Side-chain changes in a nanobody modelled against a nucleotidyltransferase domain-containing protein

Target, a nucleotidyltransferase domain-containing protein from Cytophagaceae: MNKYGLDNDVLAEIAAIFEQYPPVSRVVLFGSRAMGTHRPGSDIDLAIEGDDLGLWDIVNLLDALEELDLLYSFDLLNRQNIAEPALIDHINRVGVPIYNRLPVTAS

Starting binder, a nanobody (VHH): DVQLVESGGGLVQPGGSLRLSCAASESIAGIFAMAWYRQGPGEQRELVAVITRRGTPLYADSVKGRFTISRDNAKNMVYLLMSNLRPEDTAVYYCNRGERGPWGQGTQVTVSS

In silico complex, binder last:
């Protein structure tokens, strides 16, 4: 159990879902788990970054994550749709990348 | 056999409520994430609400806080509870398991005084 209250195996299963969904480029953990203030029943709060993500993309990812049959609830947000300044500041301050799609070419 | 049957629409005053139902065949119910769409006069069909197989909902911004999607997999049903209805919610409402057909006939919701 790491400092976010999640096993490394759980984090790997989560990352594998995003790896299998090419429009997603980056996923950032935020909220109470990222701050270390979570309770056992706290949601896993994820900000999803990617190309042309819509509501169906978010629900497909959420549906896939839920089918991992973990004892966690997920809250997925499309990062580019977040307009609340306090939430943006929170993600920037405490956000923890848990998935990054490697670029084909690095500059 | 009809795969999806929408019902529960009607004429309602602004601020009113309606509960839409979607009866899904066993080949759909519990197997897919499900959605409600709507199509107003002269408009394209738009996604309104979605729900995962496990029952977690997501909403379009236009209906957040007013609409509630739910499902009962044991009864092969998906629901849309619509509250605080506005004239702009007037549309034919459809349930579906994806972004493409086949589509049912839908159920008409008309919000007018």

Residues are numbered sequentially along each chain, not by an antibody scheme. All structures and outcomes here are computed predictions, and none is measured.

The site is a largely helical stretch of the target. Its hydrophobic end comprises Leu55, Trp56, Ile58, Val59 and Leu62, and its acidic end comprises Asp63, Glu66, Glu67 and the loop residue Asp69. The starting binder surrounds target Trp56 with Ala35, Tyr37, Leu47, Val50 and Glu99, while its CDR2 loop runs along the helix and presents Thr52, Arg53, Arg54 and Thr56 to the acidic end. Each variant is made from the running best and compared with it.

Variant 1. V50I, L58N and Y59S, all in CDR2, together rank far lower, and the starting design remains the running best. Binder Val50 originally packs against target Trp56 and Val59, and binder Leu58 against target Leu55, Ile58 and Val59, while binder Tyr59 only grazes Leu55. The variant has no reliable predicted pose. Extra bulk at 50 or lost hydrophobic surface at 58 could be responsible, but the effects cannot be separated.

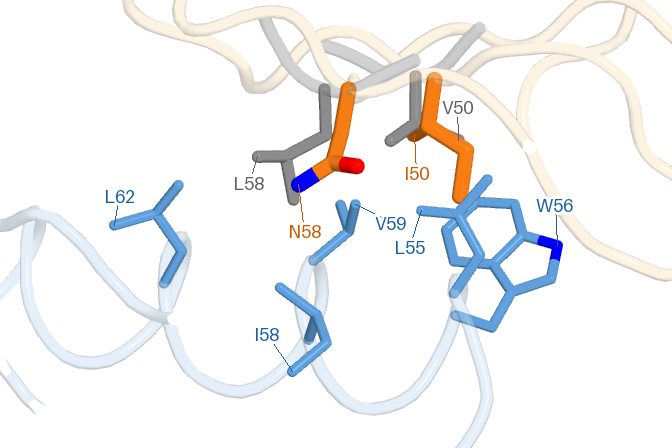
L58N and V50I near target Leu55, Trp56, Ile58 and Val59, with old side chains in gray, new ones in orange and target residues in blue. Throughout, dashed lines are the polar contacts of just the one model drawn; a bond that most other predictions lack is treated as absent in the text.

Variant 2. L58R alone is predicted to be advantageous and becomes the running best. The arginine keeps the leucine's packing on target Leu55 and Val59, gives up Ile58, and forms a salt bridge with Asp75 on a target strand. Binder Ala33 also gains contact with Trp56. Arginine plausibly suits this spot because its aliphatic stem covers hydrophobic surface while its charged tip reaches a carboxylate.

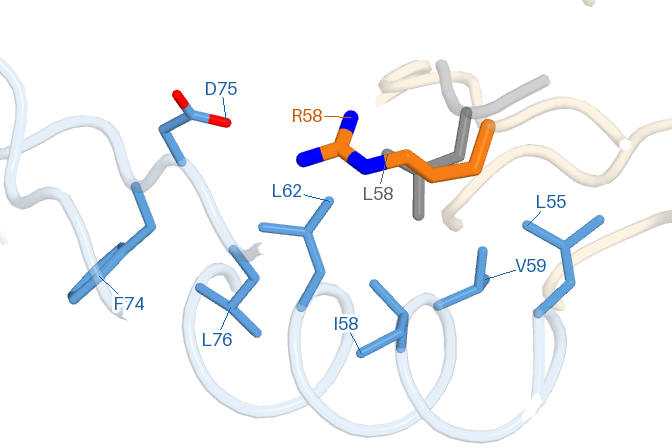
L58R beside target Leu55, Ile58, Val59 and Asp75.

Variant 3. With A29S in CDR1, the modelled interaction gets weaker, and the change is not kept. Neither alanine nor serine makes steady contact with the target. Binder Arg53 loses its packing on target Asp63, so the effect may be indirect, but the contacts at 29 do not explain it.

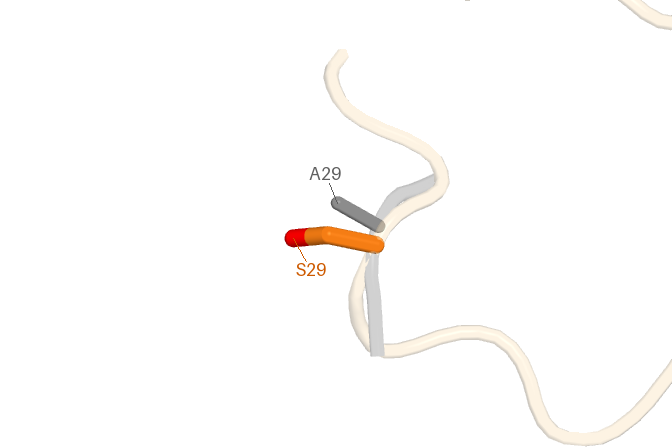
A29S, with no target residue close enough to be drawn.

Variant 4. R54G in CDR2 is expected to reduce affinity and is set aside. Binder Arg54 forms salt bridges with target Glu67 and Asp69, packs on Glu66 and hydrogen-bonds to that residue's backbone. Glycine retains only a marginal contact with Glu66. Binder Arg58 gains packing on target Ile58, but this apparently does not offset the removal of a long, positive side chain from an acidic patch.

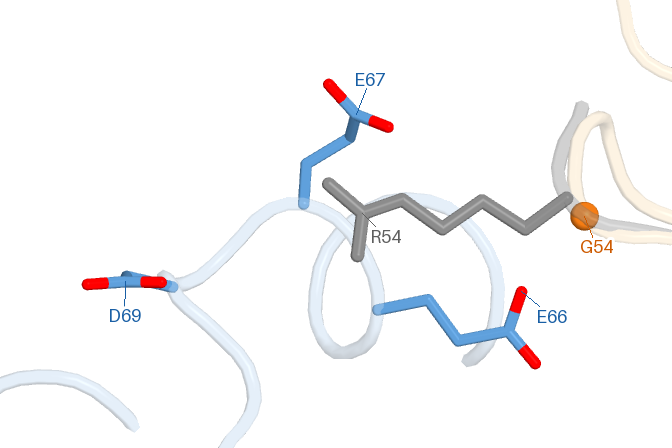
R54G beside target Glu66, Glu67 and Asp69.

Variant 5. The CDR2 combination T52V, R53N and R54L ranks far lower and is dropped. In the running best, Thr52 packs on target Leu62, Asp63 and Glu66 and hydrogen-bonds to Glu66, Arg53 pairs with Asp63, and Arg54 pairs with Glu67 and Asp69. The variant cannot be placed with confidence. Removing the hydroxyl and both positive charges probably leaves the acidic end short of partners.

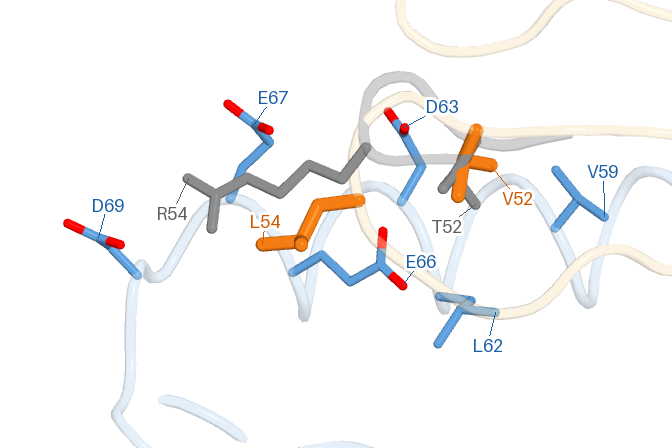
T52V and R54L laid onto the earlier design's pose, near target Asp63, Glu66, Glu67 and Asp69.

Variant 6. V50S, T52Y and R53W in CDR2 are jointly predicted to be severely damaging, so the running best stands. Val50 by now packs on target Leu55, Trp56 and Val59, and serine offers that surface less hydrophobic contact. Large aromatics replace the compact Thr52 beside Glu66 and the charged Arg53 beside Asp63. No dependable pose emerges, perhaps through crowding and lost charge pairing together.

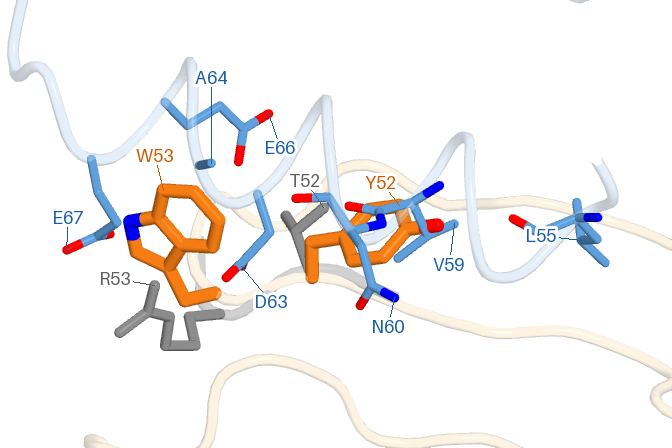
T52Y and R53W laid onto the earlier design's pose, near target Val59, Asp63, Glu66 and Glu67.

Variant 7. When R58W is combined with the CDR3 changes G98L and E99Y, the modelled interaction gets much weaker, and none of them is retained. Tryptophan cannot reproduce the salt bridge from Arg58 to target Asp75. Gly98 skims target Trp56 and Glu99 packs against it, so larger residues there may obstruct the fit. The binder's placement is too uncertain to assign new contacts.

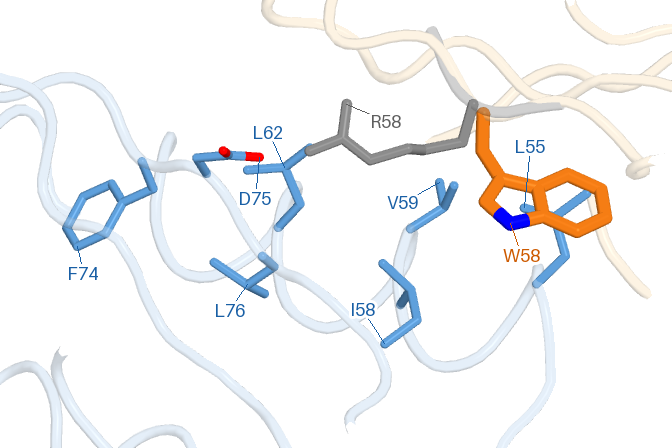
R58W laid onto the earlier design's pose, near target Leu55, Val59 and Asp75.

Variant 8. R58N, G98T and E99S, at the same positions, rank lower and are not carried forward. The binder adopts a different pose. Asn58 trades the arginine's contacts with target Leu55, Val59 and Asp75 for packing on Ile58 and a hydrogen bond to the Leu76 backbone. Thr98 packs on Val59 and Asp63 and hydrogen-bonds to Asp63, while Ser99 keeps the contact with Trp56. These new contacts seem not to repay what the rearrangement costs.

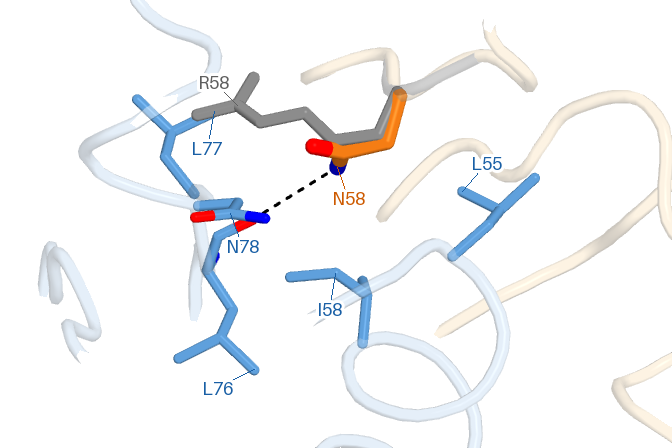
R58N, with the old binder laid onto the new pose, near target Leu55, Ile58 and Leu76.

Variant 9. T52P by itself is expected to reduce affinity sharply and is discarded. Threonine lies against target Leu62, Asp63 and Glu66, whereas the proline variant has no trustworthy pose. Proline cannot donate the hydrogen bond to Glu66, and its ring may also distort the CDR2 backbone that positions Arg53 and Arg54.

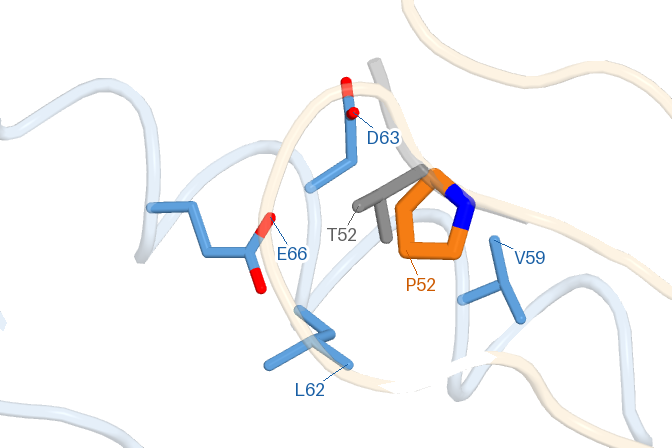
T52P laid onto the earlier design's pose, near target Leu62, Asp63 and Glu66.

Variant 10. V50A in CDR2 with R100T in CDR3 ranks higher, and both pass into the running best. Ala50 still packs on target Trp56 and Val59 but no longer reaches Leu55, and binder Ala33 gains contact with Asp63. Position 100 has no steady target contact before or after. A smaller nonpolar residue at 50 may let the helix settle more comfortably, although neither change is tested alone.

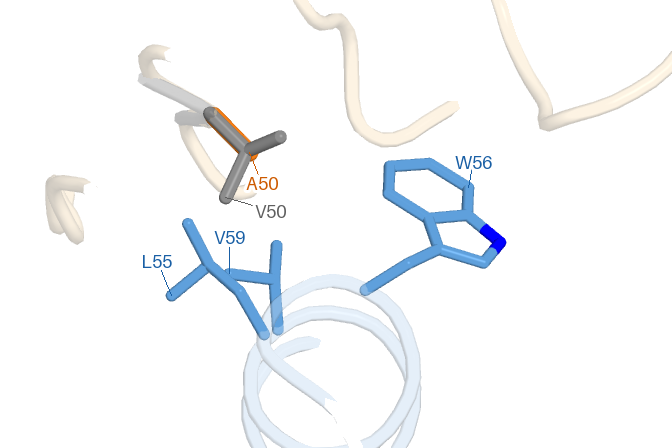
V50A beside target Leu55, Trp56 and Val59.

Variant 11. I51S in CDR2 is predicted to be tolerated, with essentially no change in rank, and the running best keeps Ile51. Both residues make only glancing contact with target Val59, which suggests that this side chain contributes little to the interface directly.

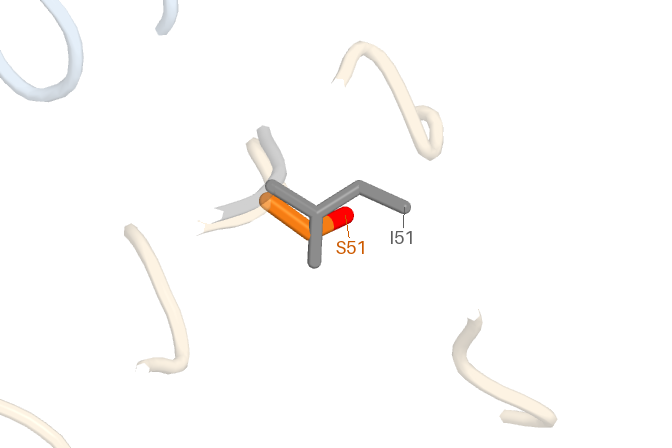
I51S, with no target residue close enough to be drawn.

Variant 12. A35Q in CDR1, together with T52N and R54H in CDR2, ranks far lower and is not adopted. Glutamine puts a longer, polar group where Ala35 packs on target Trp56. Asparagine alters the geometry of the donor facing Glu66, and histidine, shorter than arginine and mostly neutral, is a poorer partner for Glu67 and Asp69. No reliable pose is found, and any of these changes could contribute.

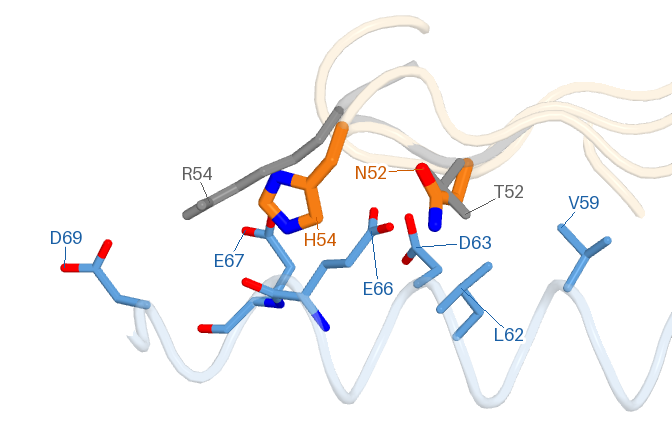
T52N and R54H laid onto the earlier design's pose, near target Asp63, Glu66, Glu67 and Asp69.

Variant 13. A29S and A33P in CDR1, with R54K in CDR2, are expected to enhance affinity, and all three enter the running best. Pro33 packs on target Trp56 and Asp63, as alanine does. Lys54 keeps the packing on Glu66 and the salt bridge to Asp69, loses the bridge to Glu67, and hydrogen-bonds to the Glu66 backbone. Ser29 still has no steady target contact and ranks lower on its own in variant 3. The gain may therefore come from a stiffer CDR1 or the fit of the lysine, but the contacts do not settle this.

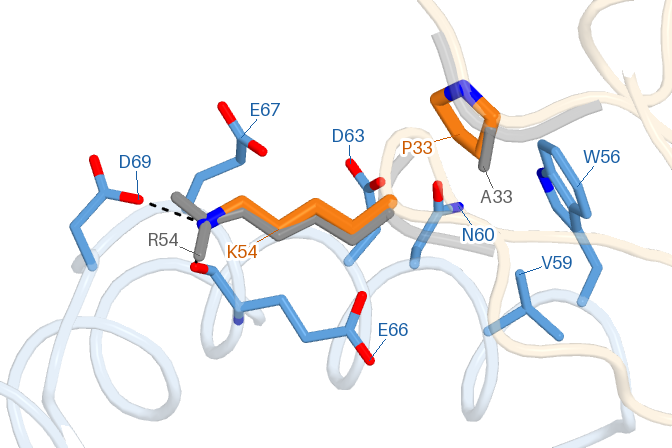
R54K and A33P near target Trp56, Asp63, Glu66 and Asp69.

Variant 14. The reversal R58L leaves the modelled interaction about unchanged, and Arg58 stays in the running best. Leucine loses the salt bridge to target Asp75 and a hydrogen bond that the arginine now makes to the Leu76 backbone. It keeps Leu55 and Val59 and adds packing on Ile58 and Leu62. Broader hydrophobic contact appears to balance the polar losses here, so the advantage of arginine in variant 2 seems to depend on the surrounding sequence.

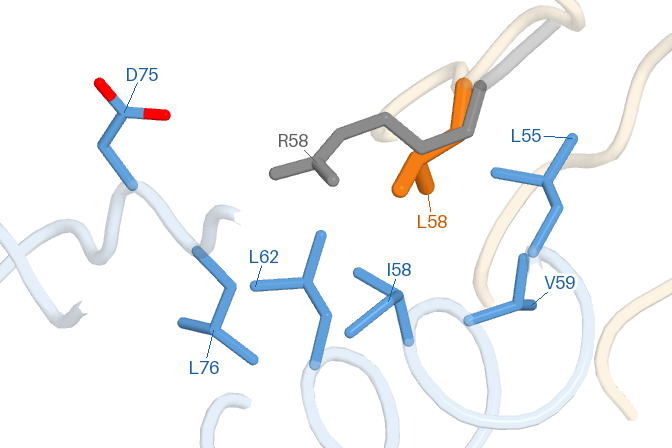
R58L beside target Leu55, Ile58, Val59, Leu62 and Asp75.

Variant 15. A50I, T52W and K54R in CDR2 are predicted to be highly damaging as a set and are rejected. The variant has no well-defined pose. Arginine at 54 pairs with target Asp69 in earlier designs, making it the least likely cause. Crowding is more plausible, either from isoleucine where Ala50 meets Trp56 and Val59 or from tryptophan where Thr52 meets Leu62, Asp63 and Glu66.

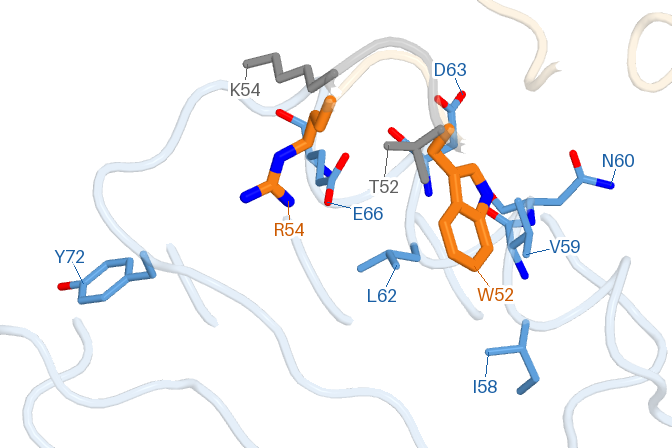
T52W and K54R laid onto the earlier design's pose, near target Val59, Leu62, Asp63 and Glu66.

Variant 16. T52I ranks lower, and threonine is retained. Isoleucine preserves the packing on target Leu62, Asp63 and Glu66 but cannot hydrogen-bond to Glu66, and binder Thr56 loses its own hydrogen bond to that residue. Because the packing survives, the result suggests that the threonine's hydroxyl matters as well as its shape.

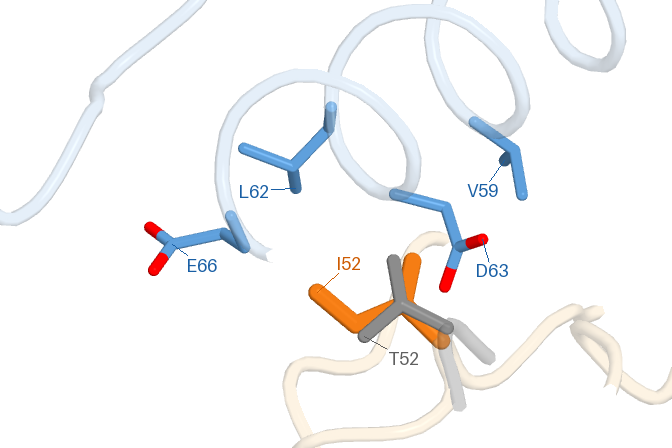
T52I beside target Val59, Leu62, Asp63 and Glu66.

The best design overall is variant 13, which carries A29S, A33P, V50A, R54K, L58R and R100T. It ranks far higher than the start, and its interface is predicted with confidence.

Final binder: DVQLVESGGGLVQPGGSLRLSCAASESISGIFPMAWYRQGPGEQRELVAAITRKGTPRYADSVKGRFTISRDNAKNMVYLLMSNLRPEDTAVYYCNRGETGPWGQGTQVTVSS

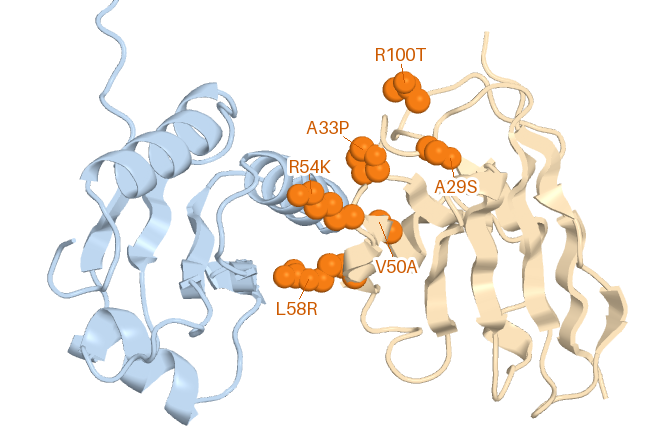
The whole final complex, with the target in pale blue, the binder in pale orange and the side chains that differ from the start as orange spheres.

Against the target's acidic end, the predictions favor a CDR2 that supplies hydrogen-bond donors and positive charge. Binder Thr52 has the clearest support, since every variant replacing it ranks lower, and it shares target Glu66 with binder Thr56. Position 54 suits lysine or arginine, either of which reaches Asp69. Arg53 pairs with Asp63 and Glu67, though it is never changed alone.

At the hydrophobic end, the predictions favor compact nonpolar residues around target Trp56, namely Pro33, Ala35 and Ala50, alongside Leu47 and the packing from Glu99. Binder position 58 suits a side chain that covers target Leu55 and Val59, either arginine, which also reaches Asp75, or leucine, which packs more broadly. The changes to avoid are loss of the threonine at 52, removal of the positive side chain at 54 and, on the weaker evidence of combined changes, added bulk at 35, 50, 98 and 99.